A binder for this site on the MPN domain-containing protein from Chloroflexota has to cover a mixed surface. Exposed proline, leucine and methionine side chains lie among lysines and glutamates along a helix, and a nearby loop presents a tryptophan beside open backbone groups. The problem is to bury the nonpolar parts without leaving their polar neighbors short of partners. Every structure and binding outcome described here is computed, not measured.

Target sequence: MKRIRQSHIEEMIDHAKEHDPNECCGILAGTGEDITHLYRVKNSTPSPFRYVMDPKEQLEVMKNAEEKGLELICFYHSHPHTPAFPSDTDIRMAVESGWVDFGYALVSLEEKGKPTVNFFMIDSEGAVIPEDYAVV

Starting minibinder, 90 residues: GDERLKGLSPKEQMKVIIADRKAQIKELTEVYLEAKELYKEAKEKEAKEGKTKESIRIVAFNKFFYDSMKRNLAKAIKALKAEKARLAKL

Backbone model:
């Protein structure tokens, strides 16, 4: 079961609110199932309906995480207008990029006063598996 | 939203899309080349210092990122080719 700090939950929500009505994205890192670091990543194609992590920033996050002995645990992104569940586009992009058997956190602002955060794993066949998490 | 496309003809919209695609390809090329070098360096370090659980993880991680960027660049180049062909019809 993944463990995430309340402050990182709040940071993802704040990041999503700052970019609303466009999607935001980022990377969660740590060791094993413990998420201890959050990296905001620029969405290089701002849109309310999809995101593309800026490749330069993604590379810098990977280098910083390796420097600190951290693993990448999860990508996150926001849905300004839809539920906190991976879209067909999200699933296809995960499979095509090879980031499968990997964590995905969704932040929904569909209901602006009531942000939601859900965690999933997307497997190599594109199945979406909800994952429990504990806030620590 | 892409406000730059409002009021533009289909031909003018395609020119904006192509310019954006070229800029994307330039950036992806830079990242791809650096990812390739980092993967090479990870392999060389492992070969010099010997395999450990950590070195195996680092090599696999860098290979995975390099392969991902290679695919992203290839997709962008294919998209540019299609967008240029579409412009020629407009």

Each mutant is built on the working design, the best so far, and compared with it.

With p.Glu27Pro, in the binder's first helix, predicted affinity increases. The glutamate lies against target Pro55 and Lys56 but brings its negative charge close to target Asp54. Proline keeps both packing contacts without the charge. Relief of repulsion may contribute, as may the fit of a compact nonpolar ring. The swap joins the working design.

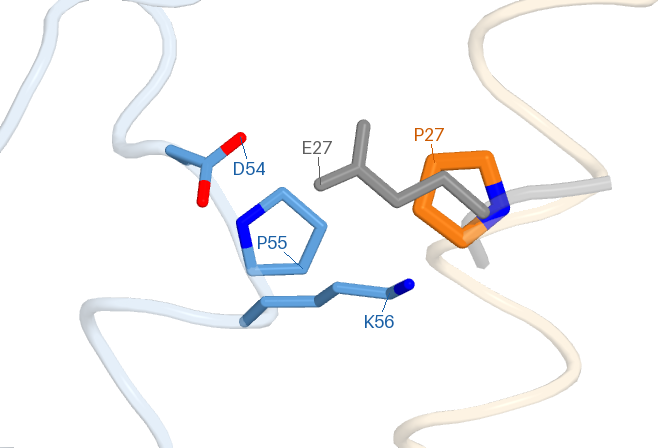
The p.Glu27Pro swap, with the old side chain in gray, the new one in orange, and target Asp54, Pro55 and Lys56 in blue. The close-ups each come from a single predicted structure, whose polar contacts are dashed; the text counts only contacts that most of the models share.

In the second helix, p.Phe61Arg is disfavored by the calculation. Phenylalanine rests on target Met62, Glu66 and Leu72. Arginine keeps the Met62 contact, forms a salt bridge with Glu66 and hydrogen-bonds to the target's Leu70 backbone. However, the Leu72 contact goes, and binder Asn62 loses its hydrogen bond to Glu66. The new polar contacts apparently do not repay these losses.

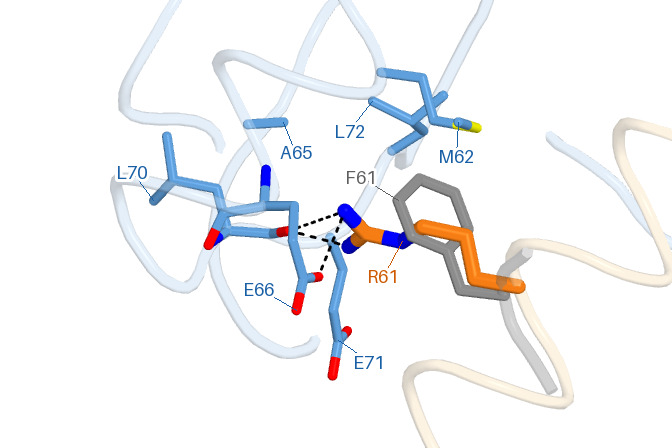
The p.Phe61Arg swap beside target Met62, Glu66, Leu70 and Leu72.

Predicted affinity decreases sharply with p.Phe65Leu, one turn further along. The ring spans target Gln58, Leu59 and Met62, whereas leucine reaches only the latter two. The binder shifts, losing contacts elsewhere and bringing its Glu34 near the like charge of target Glu60. A smaller hydrophobic side chain seems unable to hold the same seating.

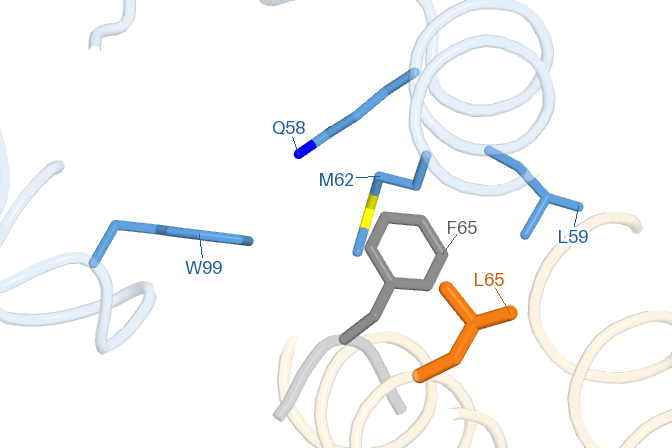
The p.Phe65Leu swap among target Gln58, Leu59, Met62 and Trp99.

The first-helix mutant p.Gln24Thr leaves predicted affinity about the same. Neither side chain makes a lasting contact with the target, and the working design keeps glutamine.

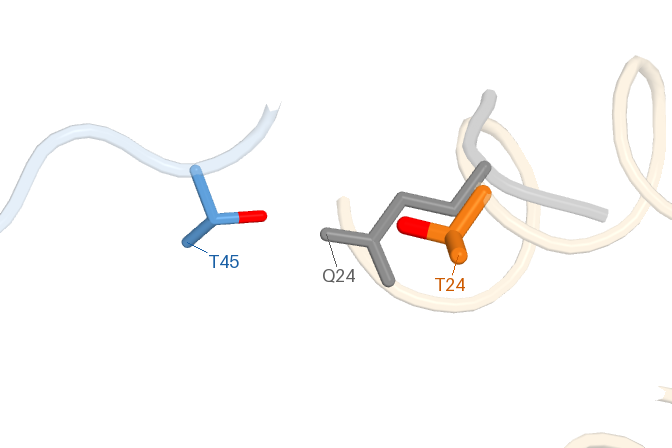
The p.Gln24Thr swap, shown with target Thr45.

The calculation strongly favors p.Phe64Gln, in the second helix. Phenylalanine lies against Gly98 and Trp99 of the target loop. Glutamine still covers Trp99 and adds a hydrogen bond to the Gly98 backbone, while binder Arg57 gains one to the backbone of target Leu70. An amide probably suits this exposed backbone better than a ring that can only pack. The swap is carried forward.

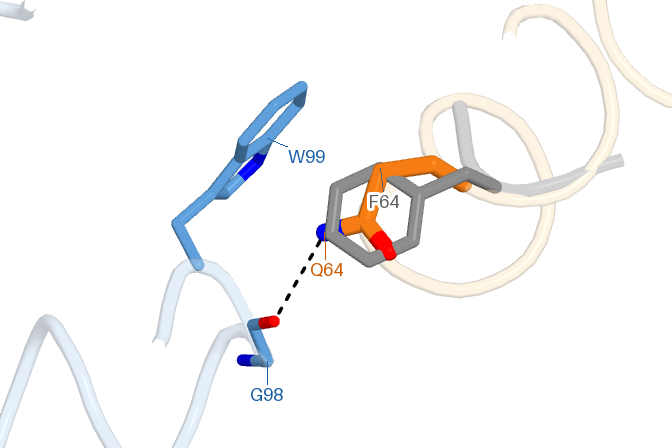
The p.Phe64Gln swap at target Gly98 and Trp99.

Back on the first helix, p.Glu30Gln decreases predicted affinity. A salt bridge with target Lys56 becomes a hydrogen bond from a neutral amide. Since the two side chains are close in size, the charge is likely what matters.

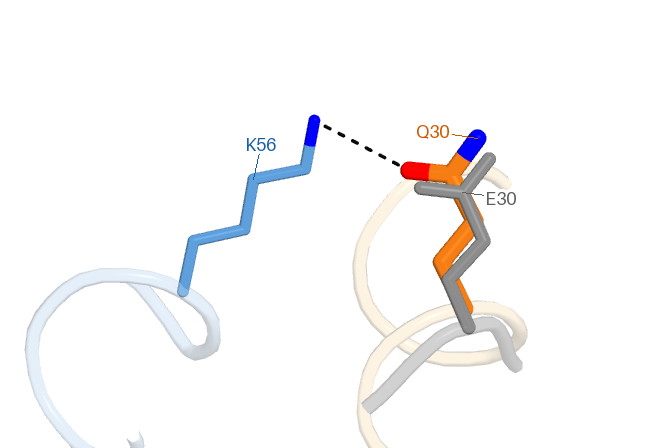
The p.Glu30Gln swap opposite target Lys56.

The double mutant p.Val31Ser with p.Arg71His is heavily disfavored by the calculation. In the first helix, binder Val31 nestles against target Pro55, Lys56 and Leu59, and in the second, Arg71 leans on target Ser97. The mutant cannot be placed reliably on the target, so its contacts are unknown. Losing valine's nonpolar packing is a plausible cause, but neither swap is tested alone.

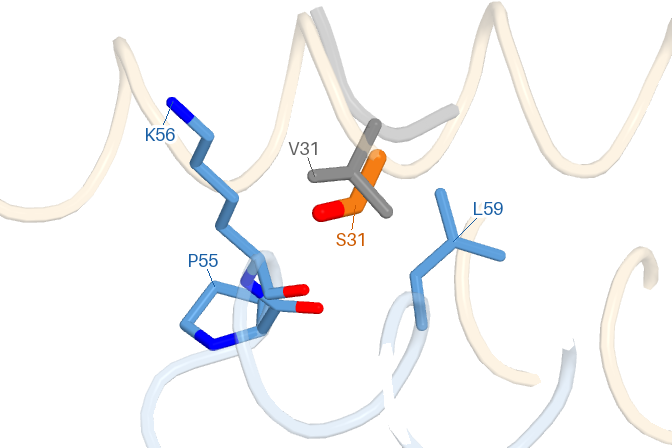
The p.Val31Ser swap with target Pro55, Lys56 and Leu59.

Together, p.Phe61Met and p.Ser68Tyr make little difference to predicted affinity. Both sit in the second helix. Methionine retains contact with target Met62 and Glu66 but not Leu72. Serine hydrogen-bonds to target Trp99 and the Ser97 backbone, whereas tyrosine bonds to target Gln58 and packs against all three. Gains and losses may cancel, and neither swap is adopted from this mutant.

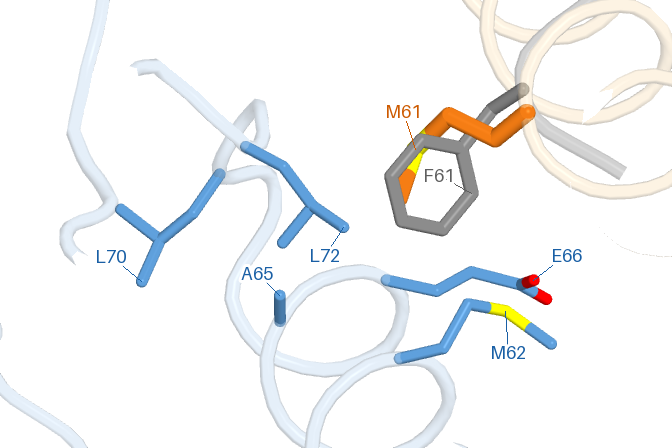
The p.Phe61Met swap near target Met62, Ala65, Glu66 and Leu72.

The calculation is indifferent to p.Lys75Leu, further along the second helix. Leucine preserves lysine's packing against target Glu96 but gives up the salt bridge, which suggests that this charge pair adds little on balance. Lysine stays.

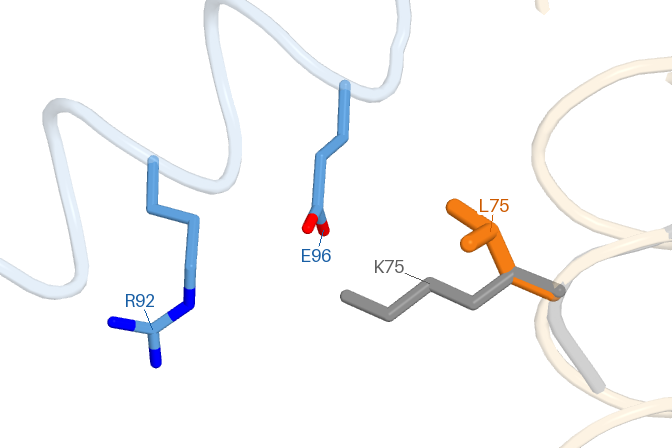
The p.Lys75Leu swap with target Arg92 and Glu96.

When p.Arg57Leu is combined with p.Phe65Asp, predicted affinity decreases steeply. These second-helix swaps remove the arginine that bonds to the target's Leu70 backbone and the ring that covers target Gln58, Leu59 and Met62. No dependable bound arrangement emerges. A carboxylate facing nonpolar side chains could be costly, although this pair does not separate the two effects.

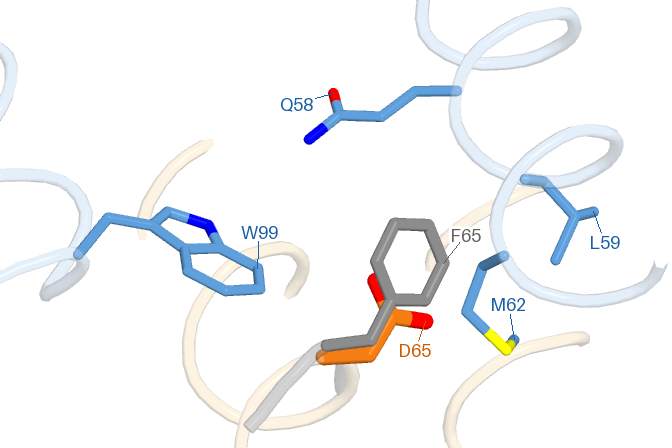
The p.Phe65Asp swap, with the mutant laid onto the earlier design's pose beside target Gln58, Leu59, Met62 and Trp99.

The swap p.Pro27Gln is disfavored by the calculation. In the working design, proline touches target Lys56. Glutamine touches both Lys56 and Pro55 and hydrogen-bonds to target Asp54, so the contacts do not explain the result. Proline appears to offer something beyond the absence of a negative charge, perhaps its shape or its constraint on the backbone.

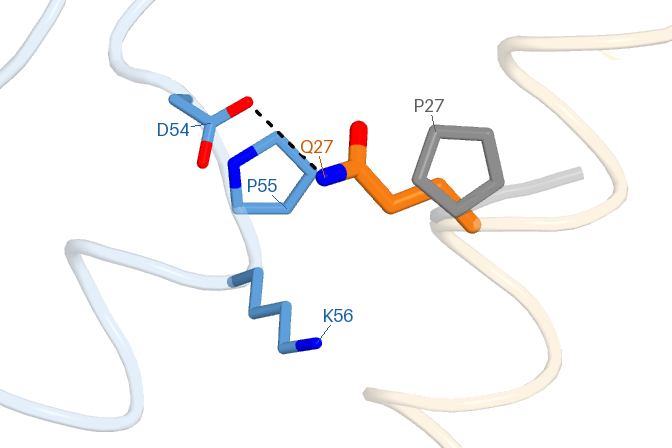
The p.Pro27Gln swap next to target Asp54, Pro55 and Lys56.

Predicted affinity holds roughly steady with p.Met69Tyr, in the second helix. Methionine only grazes target Gln58. Tyrosine packs against target Gln58 and Leu59, with hydrogen bonds to Gln58 and the backbone of Pro55 and Leu59. Meanwhile binder Arg57 loses its backbone bond, and binder Phe65 trades target Leu59 for Leu72 and Trp99. This rearrangement may offset the gains, and methionine is retained.

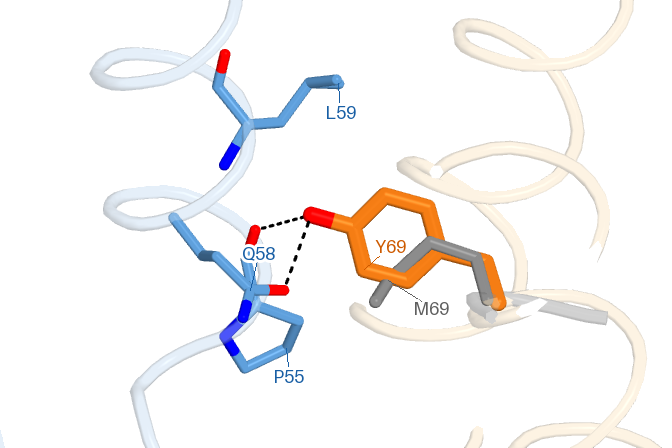
The p.Met69Tyr swap alongside target Pro55, Gln58 and Leu59.

One turn on, p.Asn72Leu is essentially neutral in the calculation. Leucine settles against target Ser97, which asparagine scarcely reaches, but binder Arg71 loses its own contact there. One contact seems simply to replace another, and the swap is not kept.

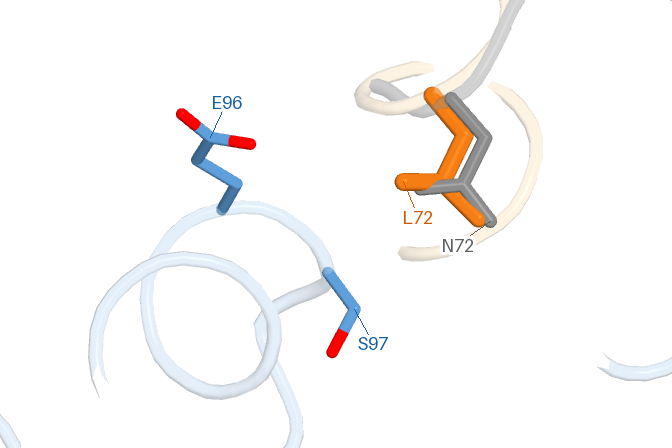
The p.Asn72Leu swap by target Glu96 and Ser97.

On its own, p.Phe65Asp greatly decreases predicted affinity. With the ring gone from target Gln58, Leu59 and Met62, the binder has no trustworthy placement. This swap is thus enough for a loss like that of the earlier pair, probably because a short, charged side chain cannot cover the hydrophobic patch.

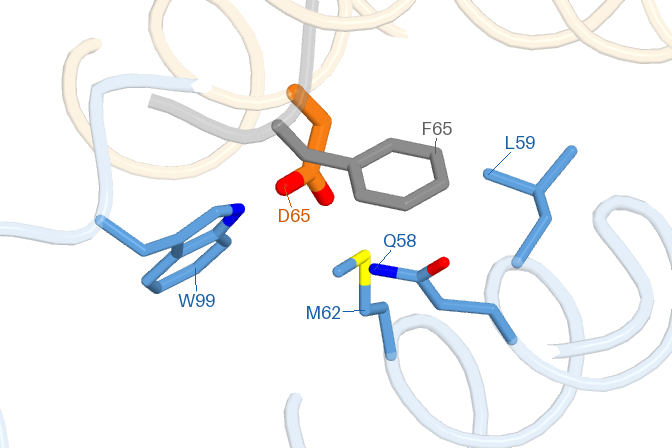
The p.Phe65Asp swap with target Gln58, Leu59, Met62 and Trp99.

The calculation strongly disfavors p.Glu30Tyr. Tyrosine lies along target Lys56 but cannot form glutamate's salt bridge. Glutamine, which keeps a hydrogen bond, costs less, so this position seems to prefer a charged partner for the lysine, then a polar one, then packing alone.

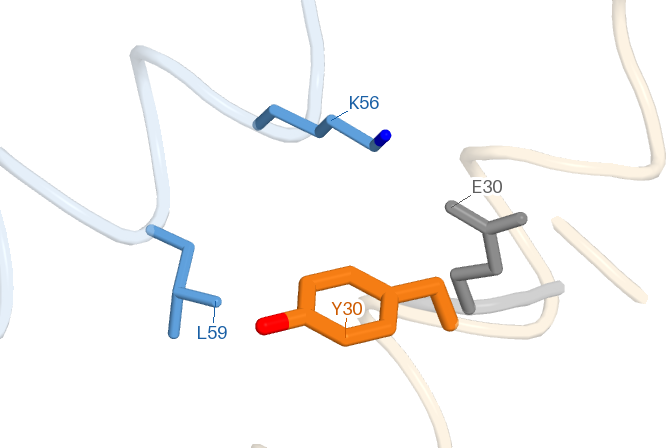
The p.Glu30Tyr swap near target Lys56 and Leu59.

For p.Ser68Met, predicted affinity decreases by a wide margin. Methionine presses against target Ser97 and Trp99 but loses serine's hydrogen bonds to both. Bulk alone is an unlikely explanation, since the larger tyrosine is tolerated in a double mutant where it bonds to target Gln58. The missing hydroxyl is the more probable cause.

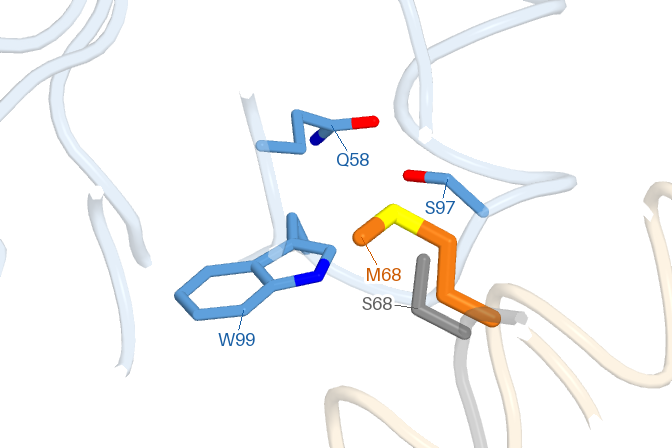
The p.Ser68Met swap among target Gln58, Ser97 and Trp99.

Pairing p.Phe61Met with its neighbor p.Asn62Arg increases predicted affinity. Arginine turns asparagine's hydrogen bond to target Glu66 into a salt bridge and lies across target Met62. Methionine gives up the ring's contacts with target Met62 and Leu72 and rests on Ala65, Glu66 and Glu71. Binder Arg57 and Ile58 also gain contacts with Glu66. The swaps may cooperate, with arginine covering surface that methionine leaves, but neither can be credited alone. Both enter the working design.

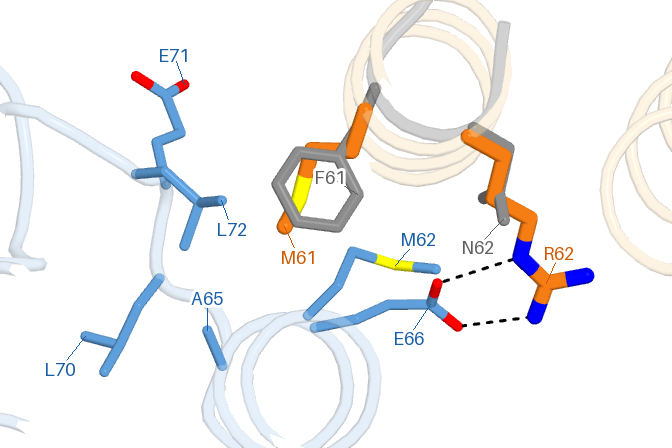
The p.Phe61Met and p.Asn62Arg swaps facing target Met62, Ala65, Glu66 and Glu71.

The best design of the series carries p.Glu27Pro, p.Phe61Met, p.Asn62Arg and p.Phe64Gln, and the calculation strongly favors it over the start, with a confidently modelled interface.

Final sequence: GDERLKGLSPKEQMKVIIADRKAQIKPLTEVYLEAKELYKEAKEKEAKEGKTKESIRIVAMRKQFYDSMKRNLAKAIKALKAEKARLAKL

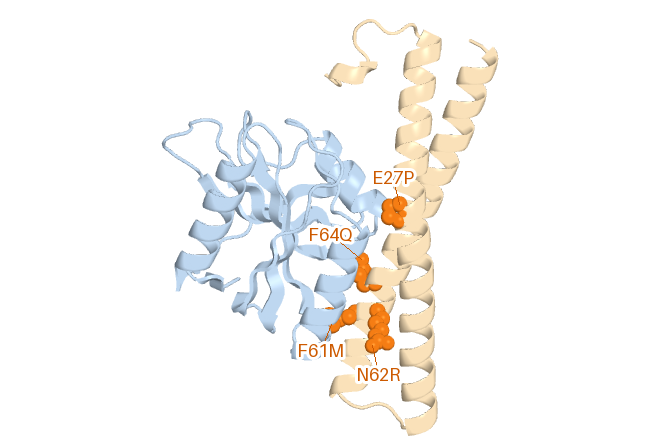
The whole final complex, with the target in pale blue, the binder in pale orange, and the side chains that differ from the start as orange spheres.

Against this target, the predictions favor a nonpolar center with well-matched polar groups around it. The center is binder Phe65 over target Gln58, Leu59 and Met62, probably helped by binder Val31. On the first helix, the favored residues are glutamate at position 30, paired with target Lys56, and proline at 27. Toward the target's Ser97 to Trp99 stretch, they are hydrogen-bonding side chains, glutamine at 64 and serine at 68. Around target Glu66, methionine at binder position 61 and arginine at 62 are favored as a pair. Binder positions 24, 69, 72 and 75 each tolerate the one alternative tried.

The predictions argue against shrinking or charging binder position 65, neutralizing 30, placing an acid at 27, putting arginine at 61, or trading the hydrogen bonds at 68 for packing alone. An added contact does not reliably raise predicted affinity here, so each should be weighed against what it displaces.